User: The target is a DUF922 domain-containing protein from Flavobacteriaceae, and the binder is a nanobody, numbered sequentially.

Target sequence: MPSSKSDYLLSHEQLHFDITELHARKLRKHLSHLSIDQLSKKPKEVLNSFYTKVEKERAAMQLQYDRETKHSLNKEAEAKWQLFVKEELQKLEDYQE

Starting nanobody: QVQLVESGGGLVQAGGSLRLSCGASGTSLSNFAVGWYRQASGKQRELVASILFGSYRNYADSVKGRFTISRDNAKNTVYLQMNSLKPEDTAVYYCKALDLSTDEAKEYWGQGTQVTVSS

All structures and effects here come from computational prediction, not measurement. What does G35D+S50M+L100D do?

Advisor: Predicted binding is weaker. In the parent sequence, G35 and S50 lie by target I36, while L100 in CDR3 rests against target L39 and P43. The variant has no reliable pose. Charge or extra bulk may suit these nonpolar contacts poorly, but no single edit can be blamed.

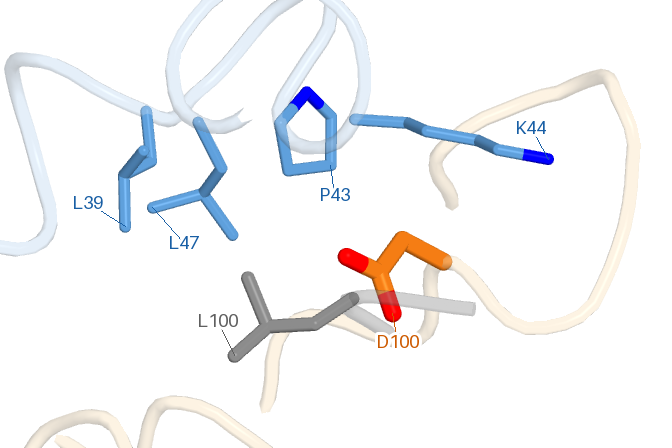
L100D, laid onto the earlier pose near target L39, P43, K44 and L47, with the old side chain gray, the new one orange and target residues blue. Only one of the repeated predictions is pictured each time, with dashes for its possible hydrogen bonds; a bond that most other predictions lack is treated as absent in the text.

User: What about L52Y+D103S?

Advisor: The pair is predicted to be deleterious. L52 in CDR2 normally contacts target L34 and L39, and D103 in CDR3 meets target K44. The variant's placement is uncertain, so crowding by tyrosine and the loss of an acid near lysine both remain possibilities.

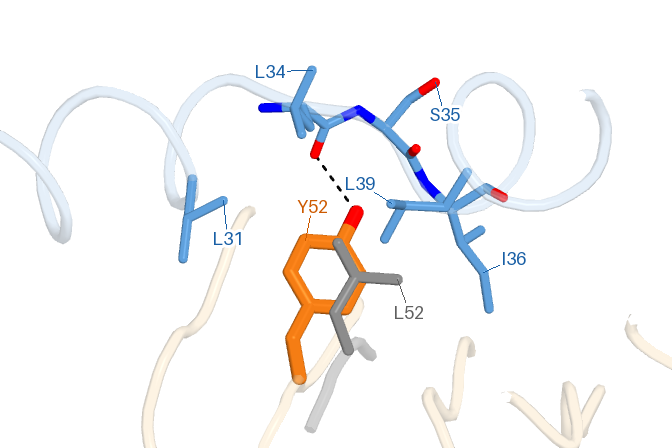
L52Y beside target L31, L34, S35, I36 and L39.

User: And F53L+L98F?

Advisor: This variant has weaker predicted binding and cannot be placed reliably. The original F53 in CDR2 only grazes target L31 and L47, whereas L98 in CDR3 nestles against target I36, L39 and S40. A rigid ring might fit there less well than leucine.

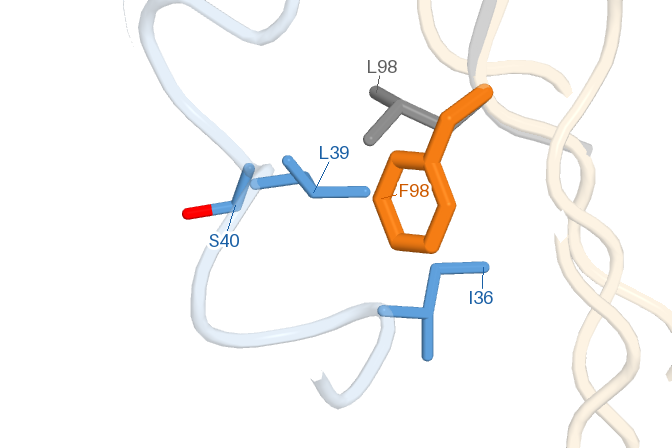
L98F, laid onto the earlier pose, with target I36, L39 and S40.

User: How does F53L+L98I+L100Y fare?

Advisor: Predicted binding is weaker, with no dependable pose. The edits remain largely hydrophobic but reshape both CDR3 leucines that meet target L39. Shape may matter as well as greasiness, although F53L could also contribute.

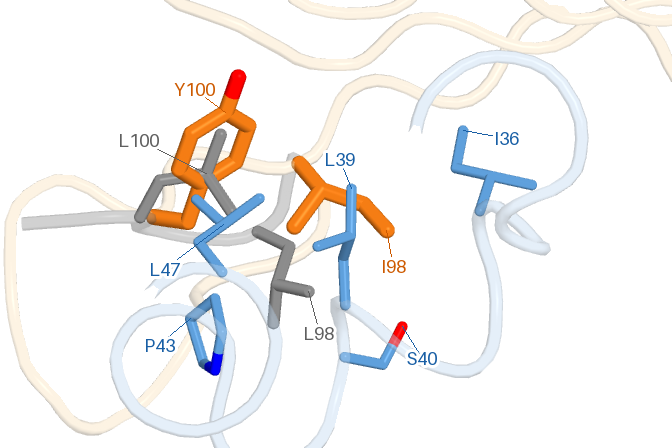
L98I+L100Y near target I36, L39, S40, P43 and L47.

User: What does L98F do alone?

Advisor: It is predicted to be deleterious, and this edit suffices to leave the pose uncertain. The surface formed by target I36, L39 and S40 probably accommodates a flexible leucine better than a broad aromatic ring.

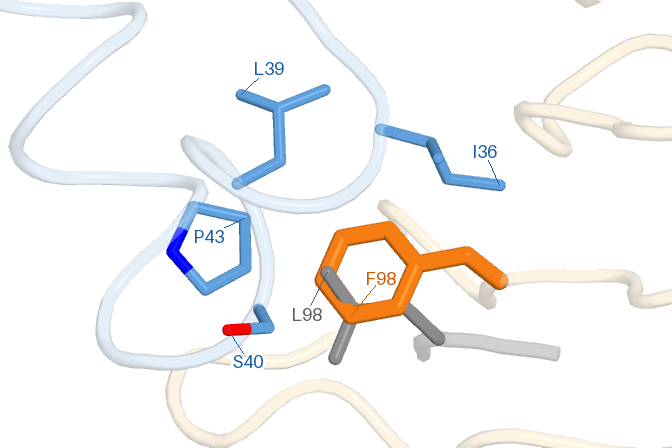
L98F beside target I36, L39, S40 and P43.

User: What happens with D99G?

Advisor: The edit is predicted to be neutral. D99 in CDR3 has no consistent target contact, and glycine only brushes target P43. Elsewhere, binder Y37 gains contact with target I36 and binder Y56 with target R28, without a clear benefit.

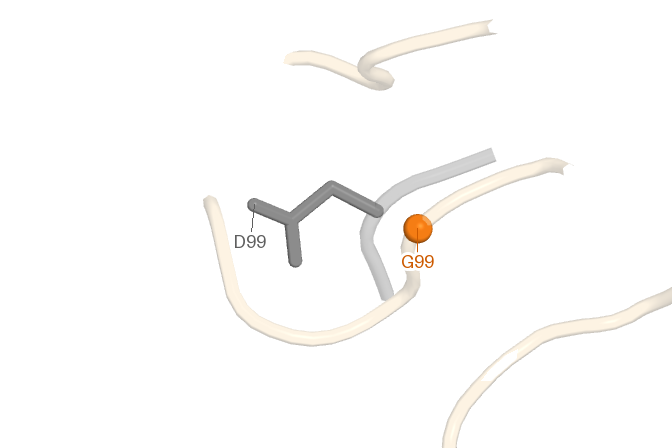
D99G, with no target residue close enough to draw.

User: And D99S?

Advisor: Predicted binding is essentially unchanged. Serine also skims target P43, binder Y37 meets target I36, and binder N58 adds a hydrogen bond to the backbone of target H33. The acid at 99 appears dispensable, and the starting design remains the parent sequence.

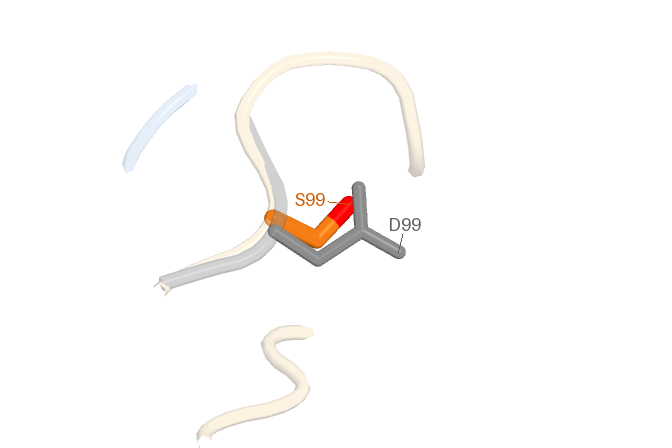
D99S, with no target residue within drawing range.

User: What is the effect of F53I+Y56P?

Advisor: Predicted binding is weaker, and the pose is unresolved. Y56 in CDR2 ordinarily lies against target L31 and S32. Proline removes that ring and constrains the backbone, a plausible cost, but the edit at the lightly engaged F53 may matter too.

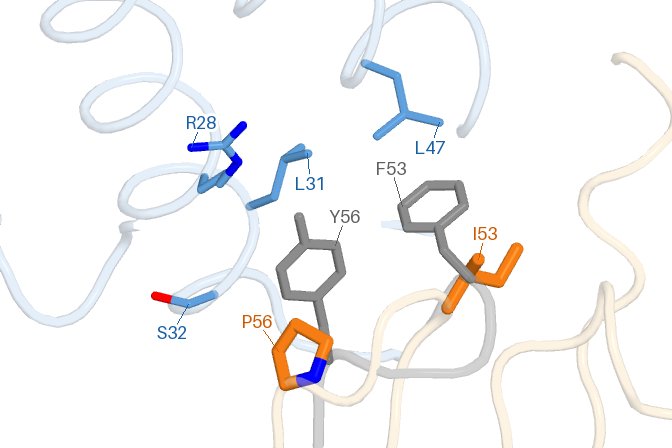
F53I+Y56P near target R28, L31, S32 and L47.

User: What about A33W+V34L+D99W?

Advisor: Together they are predicted to be neutral, though the pose changes. In CDR1, A33 contacts target I36, whereas W33 meets target P43 and L47. Position 34 loses its faint contact with I36, and 99 stays unengaged. The tryptophan at 33 may need a different orientation to fit. These edits are not kept.

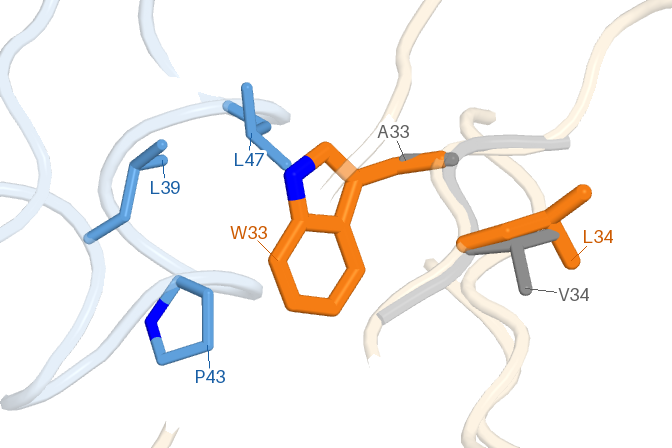
A33W+V34L near target L39, P43 and L47, with the old binder laid onto the new pose.

User: How does S101D fare?

Advisor: Predicted binding is stronger. S101 in CDR3 has no lasting contact, while aspartate just reaches target K44. Binder D103 gains contact with target K42 and a hydrogen bond to the K44 backbone, and binder Y37 meets target I36. Added negative charge may help settle the loop beside these lysines. This variant becomes the parent sequence.

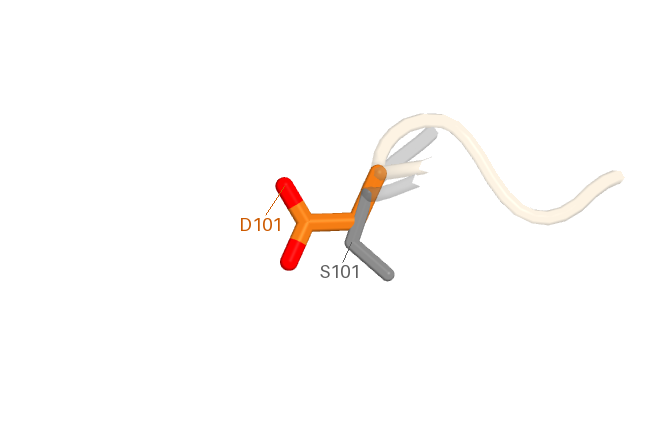
S101D, with no target residue near enough to be shown.

User: What does Y56F do?

Advisor: It is predicted to be neutral. Phenylalanine retains the contacts with target L31 and S32 and adds target R28. The hydroxyl seems unnecessary, but the parent sequence keeps Y56.

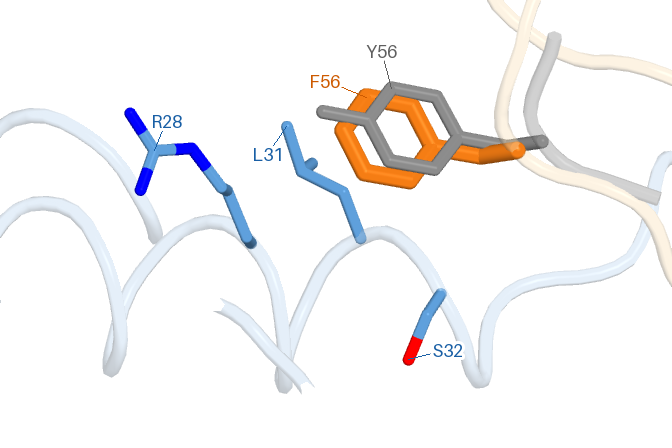
Y56F beside target R28, L31 and S32.

User: And A105G?

Advisor: Predicted binding stays about the same. A105 in CDR3 now rests against target K41, while glycine only grazes target S40 and K41. The methyl group apparently contributes little, and the edit is not adopted.

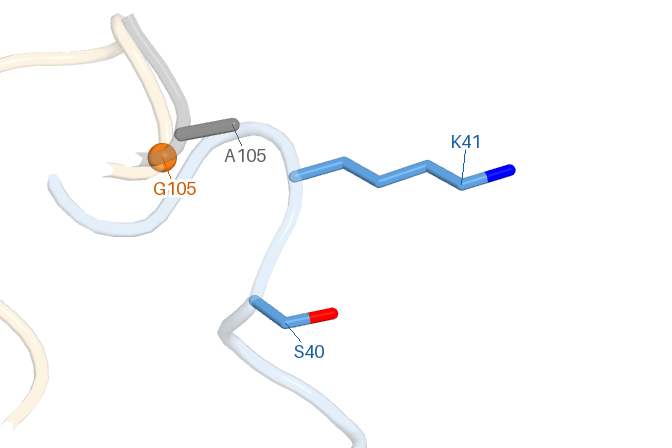
A105G near target S40 and K41.

User: What happens with S50T+Y56F?

Advisor: Predicted binding is much stronger. S50 in CDR2 contacts target I36; threonine keeps that contact, adds target S35 and hydrogen-bonds to the I36 backbone. F56 again reaches target R28. Binder L52 trades target L39 for L31, and binder L98 gains target P43.

Since Y56F alone is predicted to be neutral, the gain points to S50T, possibly in cooperation with it. Threonine's extra methyl may improve the fit while positioning its hydroxyl. Both edits enter the parent sequence.

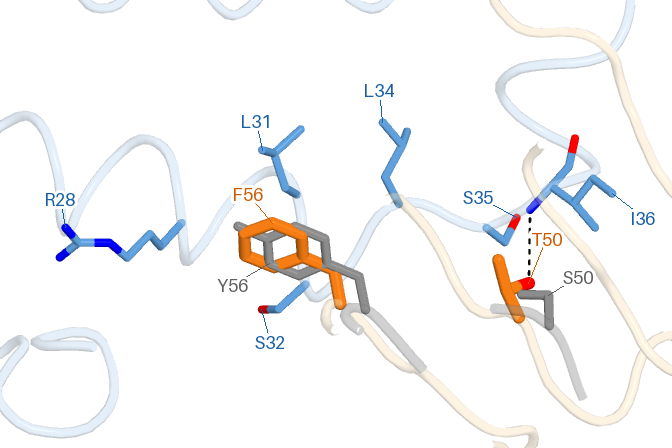
S50T+Y56F with target R28, L31, S32, L34, S35 and I36.

User: What about G54E+D99Y+A105G?

Advisor: The combination is predicted to be beneficial. Position 54 in CDR2 has no regular target contact before or after, 99 still brushes target P43, and 105 keeps a faint contact with target K41 while losing S40. These contacts do not explain the gain, and no single edit can be credited. All three are carried forward.

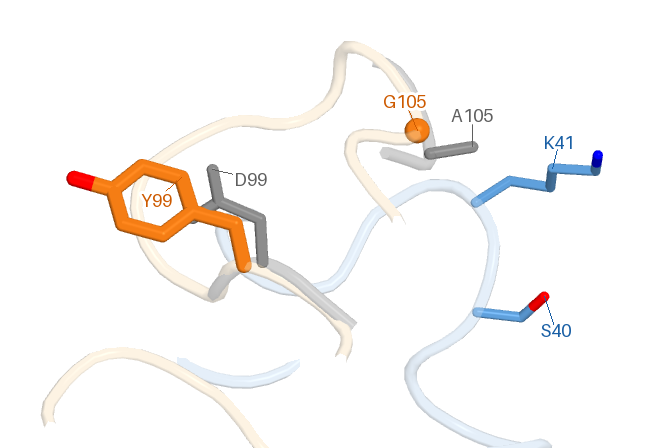
D99Y+A105G, with target S40 and K41.

User: How does D103N compare?

Advisor: Predicted binding is about equal. Asparagine keeps the contacts with target K42 and K44 and the hydrogen bonds to the backbone of target K44 and E45, while removing a like charge near E45. Binder D101 gains a salt bridge and binder T102 a backbone hydrogen bond, both with K44, but binder L47 loses contact with target D37. Hydrogen bonding may matter more than charge at 103. The parent sequence retains aspartate.

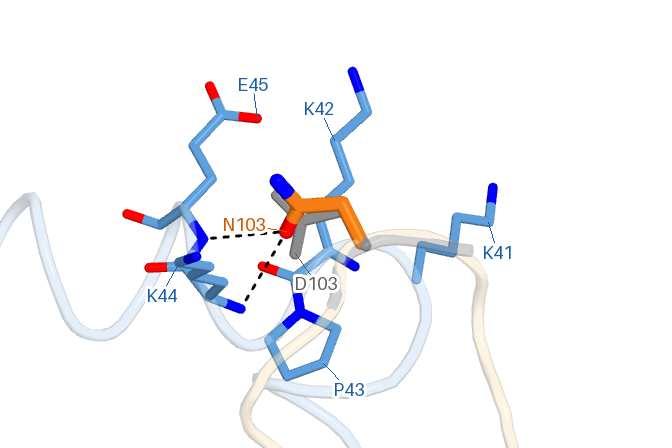
D103N beside target K41, K42, P43, K44 and E45.

User: And K96D?

Advisor: Predicted binding is much weaker, with no trustworthy pose. K96 in CDR3 lies against target I36 and, in the starting design, also forms a salt bridge with target D37. Aspartate removes the long aliphatic chain and probably puts a repelling charge near D37. The edit is discarded.

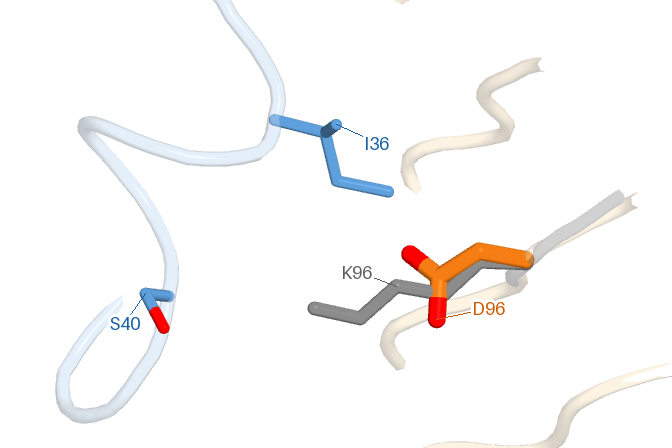
K96D, laid onto the earlier pose, near target I36 and S40.

User: Which design is best overall, and what does this target want?

Advisor: The best carries S50T+G54E+Y56F+D99Y+S101D+A105G. Its predicted binding is much stronger than the starting design's, and its interface is confidently modelled.

Final sequence: QVQLVESGGGLVQAGGSLRLSCGASGTSLSNFAVGWYRQASGKQRELVATILFESFRNYADSVKGRFTISRDNAKNTVYLQMNSLKPEDTAVYYCKALYLDTDEGKEYWGQGTQVTVSS

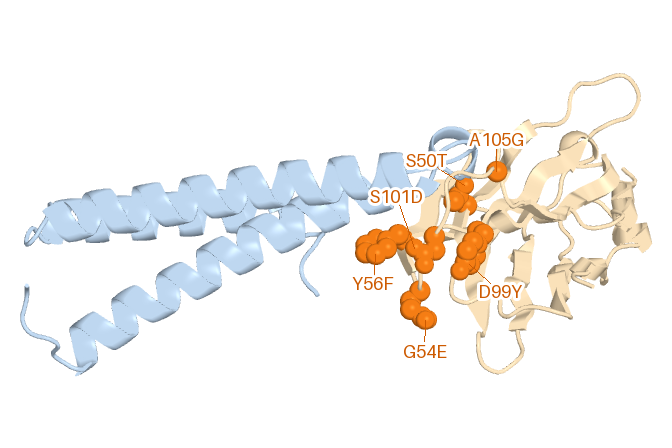
The final complex, with the target pale blue, the binder pale orange and side chains that differ from the start as orange spheres.

The predictions favor a close fit around target I36, supplied by binder A33, Y37, L47, T50, K96 and L98. They favor threonine at 50 for its backbone hydrogen bond, lysine at 96 and leucine at 98, with Y37 hydrogen-bonding to target D37.

Around target L31, the preferred design places hydrophobic L52, F53 and F56, with tyrosine also tolerated at 56, while binder N58 bonds to the nearby target backbone. Binder L100 covers target L47. Near target K42 to E45, the predictions favor an acid at 101 and a hydrogen-bonding aspartate or asparagine at 103. Positions 99 and 105 appear more permissive.

The clearest things to avoid are aspartate at 96 and phenylalanine at 98. Aspartate at 35 or 100, methionine at 50, tyrosine at 52 and proline at 56 are also suspect, though their predicted costs appear only alongside other edits.